Engineer: The target is ribonuclease VapC9 from Sulfuracidifex: MTERGSLREKEREKEGVLLDTNILLYIYEGFDPFLSILERFDYKPDFFIHSAVVNELTTLKGREKGFSMNARINVAMAYLDKFSNMWKKLDLPCSGKVDNCLIETASKMNFVLMTNDREMKQRALEKGVRVLYVQGKGKIIKSLTPL

The starting minibinder is: NLKKEIKELREILKEAKELAKKGEDQVPIIFKSGRNLFILVYDKKTKVLYINMGSGFFKEIEIDQKEFLKLIEEIEKELDKLE

In silico complex, binder last:
């Protein structure tokens, strides 16, 4: 085993997946984002949640009056709390749209961005950001780029 | 494995009871068993218990808070039988 082989494994282990809010809201429907990613790929990324996403969920909590959206928010927050050992918070400022902050962060840190938003997928690709998304009722994880 | 999952479920159910007694509008319950993610949400205002068993299908049951707490206690009793 050469040192270069060890460095390649370290670089893959340091690669991260940055999750968008819309992915977390799927947890209410039974989608397990961390398990699903770990099962579908032959590498084991770190998982990151931008502080802007946490703030978005927190701000919406308790202000929603509809059962379904409020439940989606509460389930997402409970999942993150229960499985806090599976992800790392990126405590970074975000003064504008959350979408812009996520794309810029993924670009700067060379993270894979996971989102189902069509506009974000296109903008991320234009910036050279690798993208994961969820397709169909079976919530199959797809990649727009090689990982 | 099963023993660890039973312990985790007990802790989750205890927390759910505490949240309900504190008057939280919604009480989420989330746990994993193997590869399955189980999700329950009790909503005090609508008196609905949402249940999702990880298959993309869900069920909503009309249940008040007293019955929800009683259901949790019945699950705890069934867990005691498994130890």
């Amino acid at each position: 085993m050469t040192e270069r082989g060890s460095l390649r494994e370290k670089e893959r282990e340091k690669e991260g997946v940055l999750l968008d809010t819309n992915i977390l809201l799927y947890i209410y429907e039974g989608f397990d984002p961390f398990l699903s990613i770990l099962e579908r790929f032959d590498y084991k990324p770190d998982f990151f949640i931008h502080s802007a996403v946490v703030n978005e969920l927190t701000t919406l909590k308790g202000r929603e009056k509809g059962f379904s959206m409020n439940a989606r928010i509460n389930v997402a927050m409970a999942y993150l709390d229960k499985f806090s050992n599976m992800w790392k918070k990126l405590d970074l400022p975000c003064s504008g749209k959350v979408d812009n902050c996520l794309i810029e962060t993924a670009s700067k840190m060379n993270f894979v961005l996971m989102t189902n938003d069509r506009e974000m997928k296109q903008r991320a690709l234009e910036k050279g950001v690798r993208v994961l998304y969820v397709q169909g009722k079976g919530k199959i994880i797809k990649s727009l780029t090689p990982l | 494995n099963l023993k660890k999952e039973i312990k985790e479920l007990r802790e989750i159910l205890k927390e759910a009871k505490e949240l309900a007694k504190k008057g939280e509008d919604q009480v989420p319950i989330i746990f994993k068993s193997g590869r399955n993610l189980f999700i329950l949400v009790y909503d005090k205002k609508t008196k609905v218990l949402y249940i999702n068993m990880g298959s993309g299908f869900f069920k909503e049951i009309e249940i008040d808070q007293k019955e929800f707490l009683k259901l949790i206690e019945e699950i705890e009793k069934e867990l005691d039988k498994l130890e």

Analyst: All structures and binding outcomes here are computed predictions, and none comes from an assay.

Engineer: Is this binder improved by Val48Arg?

Analyst: It appears not; predicted binding stays about the same. Neither side chain at this strand 3 position keeps a steady contact with the target, so the added charge has no evident partner. The starting design remains our reference, the best so far, on which each substitution is made.

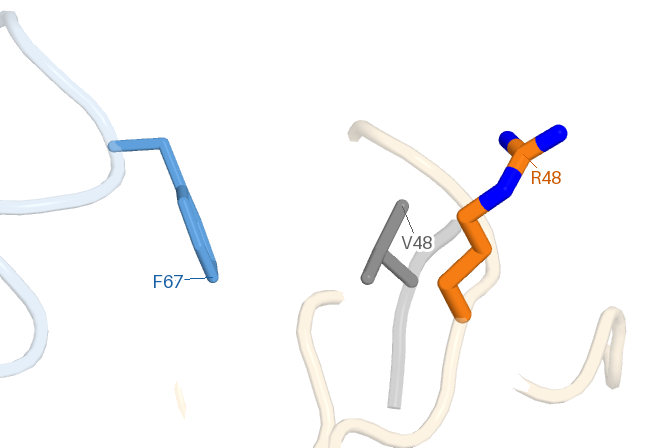
Val48Arg near target Phe67, with the old side chain in gray, the new one in orange and the target in blue. The close-ups each come from a single predicted structure, whose polar contacts are dashed; the discussion ignores those that don't recur across predictions.

Engineer: What's Val48Ala likely to do to binding?

Analyst: Likely nothing. Alanine also stays clear of the target, suggesting that size matters little here. Binder Glu15 gains a salt bridge with target Lys82, and binder Lys32 a hydrogen bond to target Tyr79, without apparent benefit.

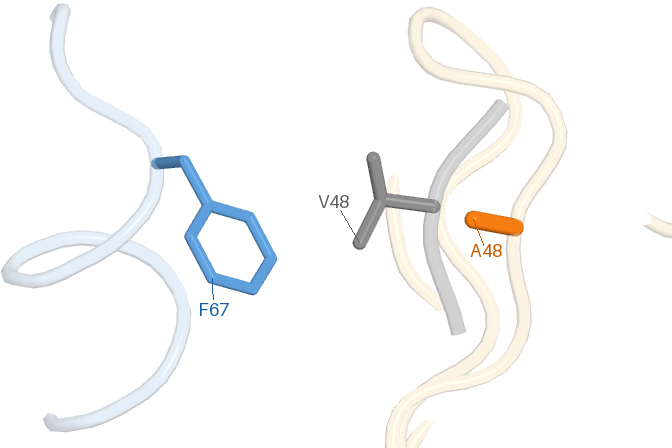
Val48Ala beside target Phe67.

Engineer: Does Thr46Gly strengthen or weaken the complex?

Analyst: Weakens it, in the prediction. This loop threonine grazes target Phe67, and glycine loses that touch. Elsewhere, binder Ile12 leaves target Lys82 while binder Phe58 meets target Glu29. Since the threonine's contact is so light, the cost may come from glycine making the loop more flexible.

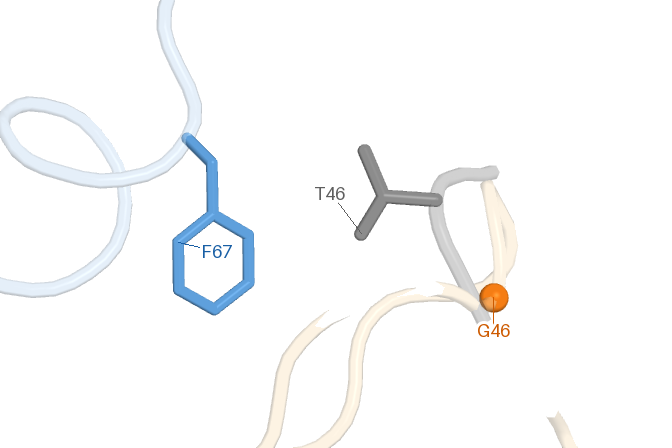
Thr46Gly with target Phe67.

Engineer: Would Ile30Lys disrupt binding to the target?

Analyst: Yes, predicted binding is severely disrupted. On strand 1, Ile30 rests against Val75, Ala78 and Tyr79 of a target helix. With lysine, the binder cannot be placed reliably, so its contacts are unknown. A charge pushed into that nonpolar patch is the probable cause.

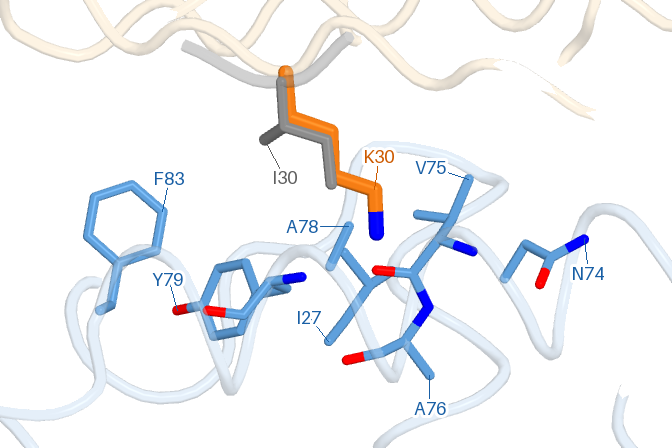
Ile30Lys, laid onto the earlier design's pose, among target residues including Val75, Ala78 and Tyr79.

Engineer: What's your verdict on Lys59Ala: a help, a hindrance, or neither?

Analyst: A help, by the prediction, and this design becomes the reference. Neither residue at this strand 4 position holds a target contact, and binder Asn52 even loses its hydrogen bond to the backbone of target Tyr28. The contacts don't explain the gain.

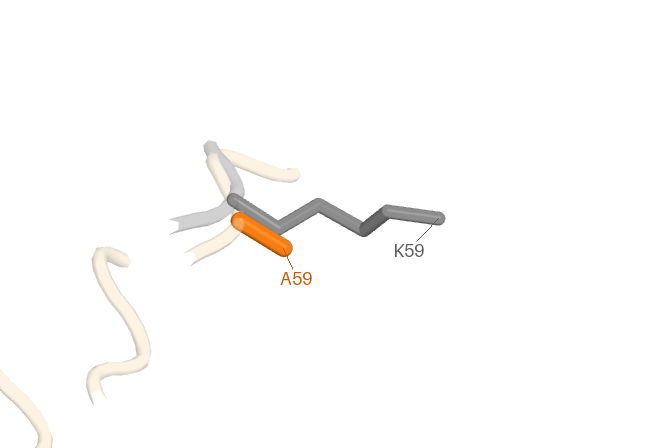
Lys59Ala, with no target residue near enough to draw.

Engineer: With Ala59 carried forward, what's the binding outcome of Arg35Lys?

Analyst: No meaningful shift is predicted. In this loop, lysine lies against target Leu35 and forms a salt bridge with target Glu39, just as arginine does. Either long, positively charged side chain seems to serve, and the reference keeps Arg35.

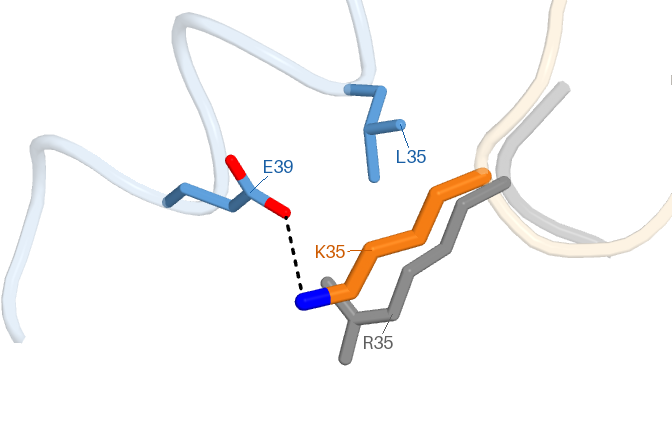
Arg35Lys with target Leu35 and Glu39.

Engineer: Is the binder improved by Lys32Gln?

Analyst: It appears not; modelled binding hardly changes. This strand 1 residue trades its salt bridge with target Asp32 for a hydrogen bond and stays against target Phe83. Binder Ile30 also replaces Ile12 against target Lys82. A neutral hydrogen bond donor can apparently stand in for lysine here.

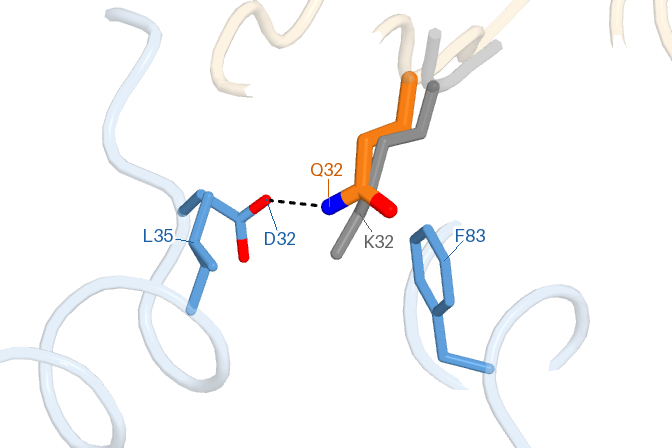
Lys32Gln near target Asp32, Leu35 and Phe83.

Engineer: What's Ile30Thr likely to do to binding?

Analyst: Likely diminish it greatly. Where isoleucine sits snugly on target Val75, Ala78 and Tyr79, threonine only brushes those residues and Lys82. Binder Ile39 also loses target Ile27 and Tyr28, and new contacts with target Tyr79 and Gly30 don't compensate. Threonine is branched like isoleucine but smaller and polar. Together with Ile30Lys, this suggests the position needs nonpolar bulk.

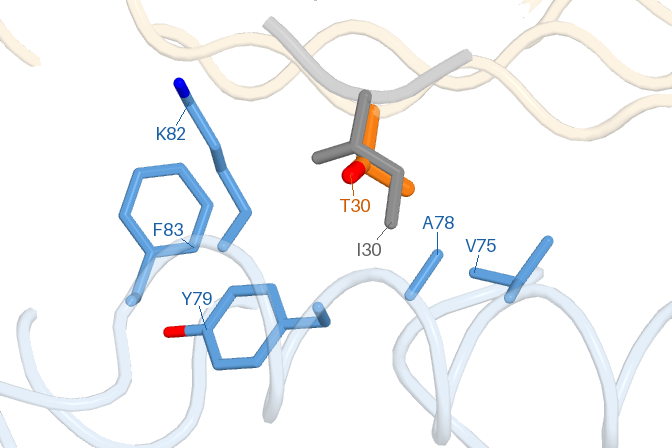
Ile30Thr with target Val75, Ala78, Tyr79, Lys82 and Phe83.

Engineer: Does Ile39Leu strengthen or weaken the complex?

Analyst: Weakens it, as computed. From strand 2, isoleucine contacts target Ile27, Tyr28 and Val75. Leucine keeps the latter two but misses Ile27, while binder Val48 picks up target Phe67. Isoleucine and leucine are equal in size and both hydrophobic, so branching probably matters, through either the fit or isoleucine's greater preference for strands.

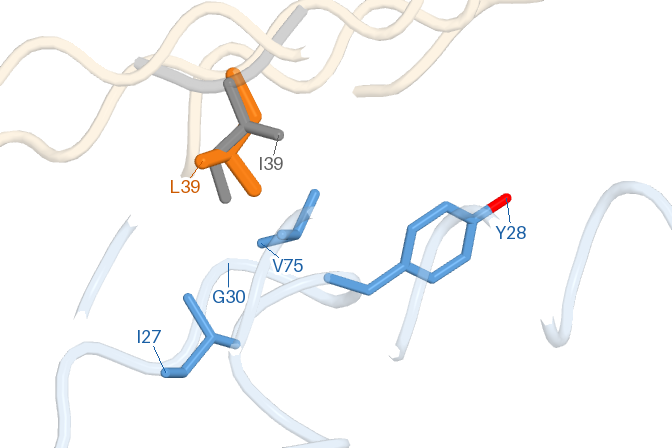
Ile39Leu among target Ile27, Tyr28, Gly30 and Val75.

Engineer: Would Lys45Arg disrupt binding?

Analyst: No, predicted binding looks undisturbed. The loop lysine has no lasting target contact, whereas arginine donates a hydrogen bond to the backbone of target Lys65. Binder Lys32 and Leu37 add contacts with target Tyr79 and Gly30, respectively. A peripheral hydrogen bond competes with water, which may be why it adds so little.

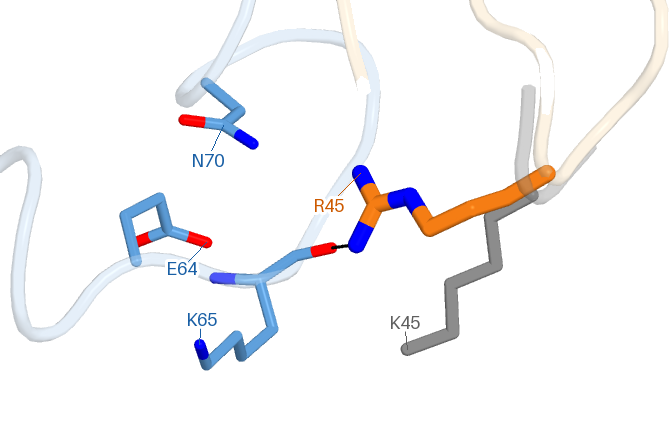
Lys45Arg near target Glu64, Lys65 and Asn70.

Engineer: Is Leu37Lys a help, a hindrance, or neither?

Analyst: A major hindrance to predicted binding. Leu37, on strand 2, lies against target Asp32 and Tyr79, and the lysine design yields no trustworthy bound arrangement. Although the aspartate could in principle pair with lysine, losing leucine's fit against the aromatic ring and partly burying a charge probably cost more.

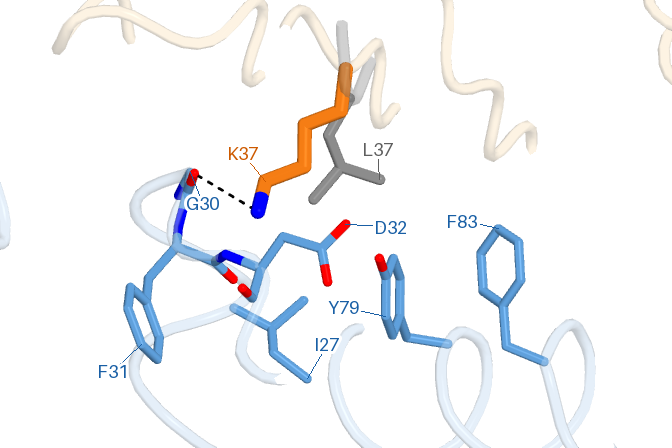
Leu37Lys among target residues including Asp32, Tyr79 and Phe83.

Engineer: What's the binding outcome of Asp43Leu?

Analyst: A large predicted reduction. Both side chains at this strand 2 position contact target Phe67. Binder Val41 loses target Ala71, while binder Gln26 gains a hydrogen bond to target Asn70 and binder Asn52 settles against target Glu29. Leucine would ordinarily suit a phenylalanine neighbor, and these shifts don't account for so large a drop.

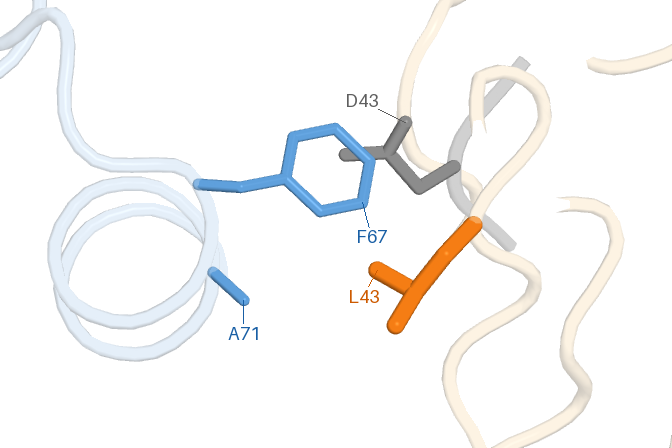
Asp43Leu with target Phe67 and Ala71.

Engineer: Is the binder improved by Leu37Asn?

Analyst: It appears not; computed binding worsens sharply. The binder's placement is too uncertain to say what replaces leucine's contacts with target Asp32 and Tyr79. Asparagine is neutral and close to leucine in shape, so charge alone cannot explain both results at this position. The shared loss of a branched hydrophobic side chain is the likelier reason.

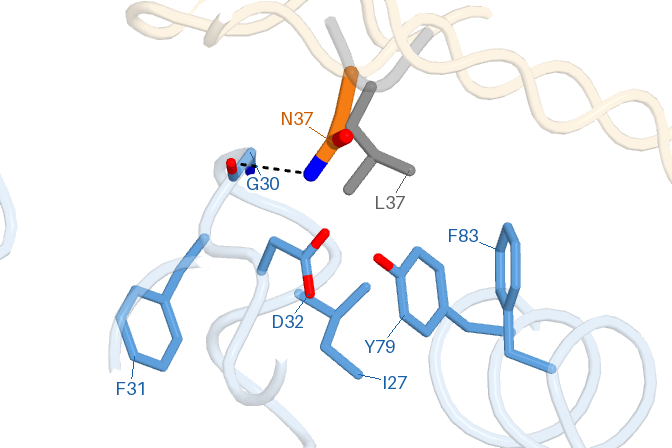
Leu37Asn with target Ile27, Gly30, Phe31, Asp32, Tyr79 and Phe83.

Engineer: What's Glu8Ile likely to do to binding?

Analyst: Likely nothing. Glu8, on helix 1, only skims target Lys82, and isoleucine makes no stable contact. The binder's first strand gains contacts with target Asn74, Val75 and Lys82, while binder Ile12, Ile39 and Val41 lose target Lys82, Ile27 and Ala71, respectively. Each of those losses also appears in a design predicted to be weaker, which cautions against blaming any single contact.

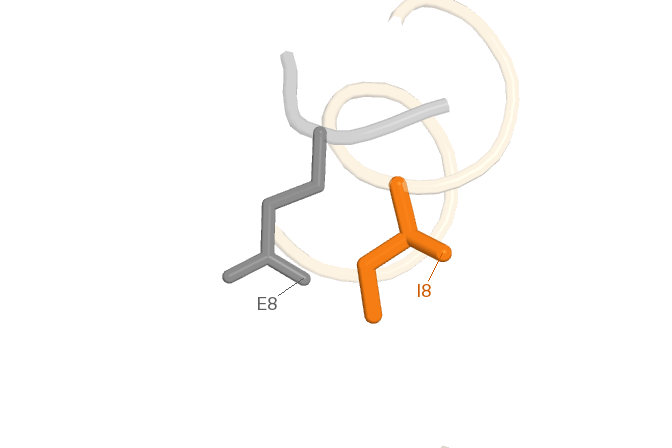
Glu8Ile, with the old binder laid onto the new pose and no target residue close enough to draw.

Engineer: Does Gln26Arg strengthen or weaken the complex?

Analyst: Weakens it greatly, in the prediction. On strand 1, Gln26 hydrogen bonds to the backbone of target Phe67 and Ala71 and to target Asn74, while nestling against Asn70 and Ala71. Arginine touches and hydrogen bonds to Asn70 alone. Despite some gains elsewhere, binder Ile39 loses target Ile27 and Tyr28, and binder Val41 loses target Ala71. Glutamine's amide both donates and accepts hydrogen bonds, an arrangement the longer, charged arginine probably cannot reproduce.

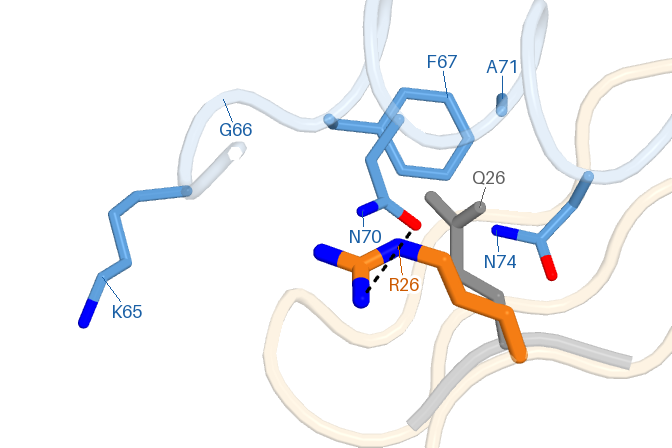
Gln26Arg among target residues including Phe67, Asn70, Ala71 and Asn74.

Engineer: Would Lys32Arg disrupt binding?

Analyst: No, it enhances predicted binding, and this design becomes the reference. Arginine keeps the salt bridge with target Asp32 and the contact with target Phe83, and also reaches target Leu35. Binder Leu37 now meets Phe83 too. Since glutamine does about as well as lysine, the gain plausibly comes from arginine's reach and broad, flat end rather than from charge alone.

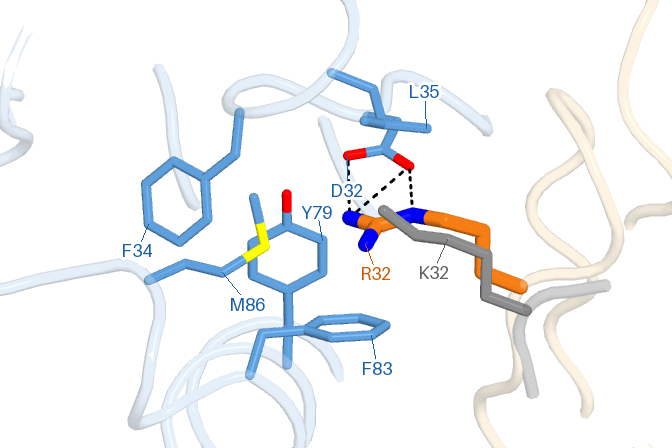
Lys32Arg among target residues including Asp32, Leu35 and Phe83.

Engineer: With Arg32 and Ala59 in place, what's your verdict on Pro28Val: help, hindrance, or neither?

Analyst: Neither, really, as modelled. Proline on strand 1 contacts target Asn74 and Ala78, and valine adds Val75. Target Lys82 exchanges binder Ile12 for Glu8 and Ile30, binder Val41 gains target Phe67, and binder Leu37 loses target Phe83. Either compact, nonpolar residue seems adequate, and Pro28 stays.

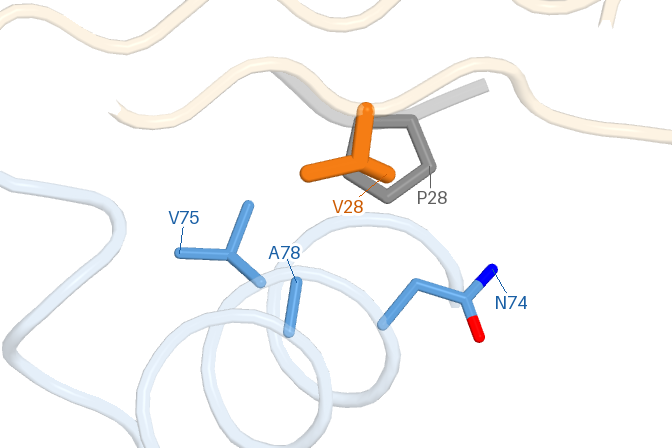
Pro28Val with target Asn74, Val75 and Ala78.

Engineer: What's the binding outcome of Thr46Asn?

Analyst: No meaningful shift is expected. Asparagine brushes target Phe67 as threonine does, though binder Pro28 slips away from target Asn74. Set beside Thr46Gly, this suggests the loop accepts another small polar side chain more readily than having none.

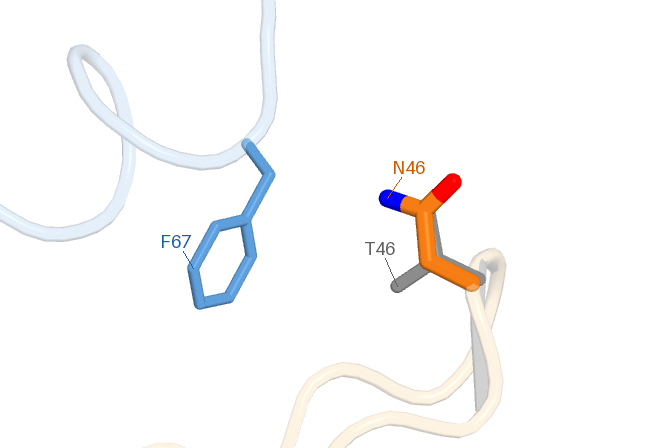
Thr46Asn beside target Phe67.

Engineer: Which design is best overall?

Analyst: The one carrying Lys32Arg/Lys59Ala. It is predicted to bind far better than the start, with a confidently modelled interface. Its sequence is: NLKKEIKELREILKEAKELAKKGEDQVPIIFRSGRNLFILVYDKKTKVLYINMGSGFFAEIEIDQKEFLKLIEEIEKELDKLE

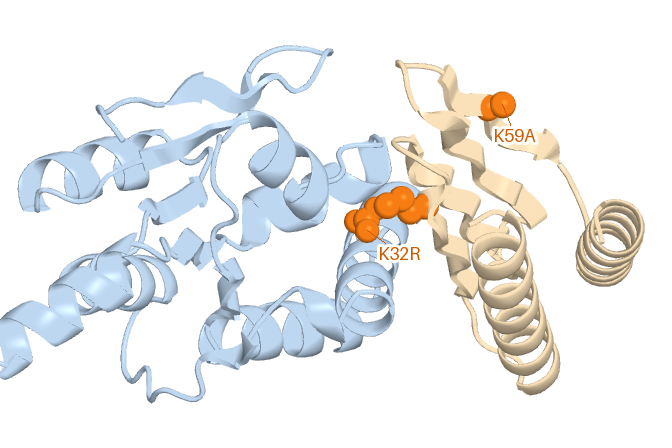
The whole final complex, with the target in pale blue, the binder in pale orange and the Lys32Arg/Lys59Ala side chains as orange spheres.

Engineer: What does this target want from a binder?

Analyst: The predictions favor strands that lay hydrophobic side chains against the target's helices. Binder Ile30 covers target Val75, Ala78 and Tyr79, binder Leu37 meets target Asp32, Tyr79 and Phe83, and binder Ile39 fits target Ile27, Tyr28 and Val75. Binder Val41, Tyr50 and Asn52 also make contacts, but no substitution tests them.

Around that core, they favor Gln26 for its hydrogen bonds and Arg32 for combining a salt bridge to target Asp32 with wider packing. Either arginine or lysine at binder position 35 suits target Glu39, and either proline or valine serves at 28. Asp43 is preferred to leucine and Ala59 to lysine, for reasons the contacts leave open.

On the binder, the predictions argue against polar or charged residues at 30 and 37, leucine at 39, arginine at 26 and glycine at 46.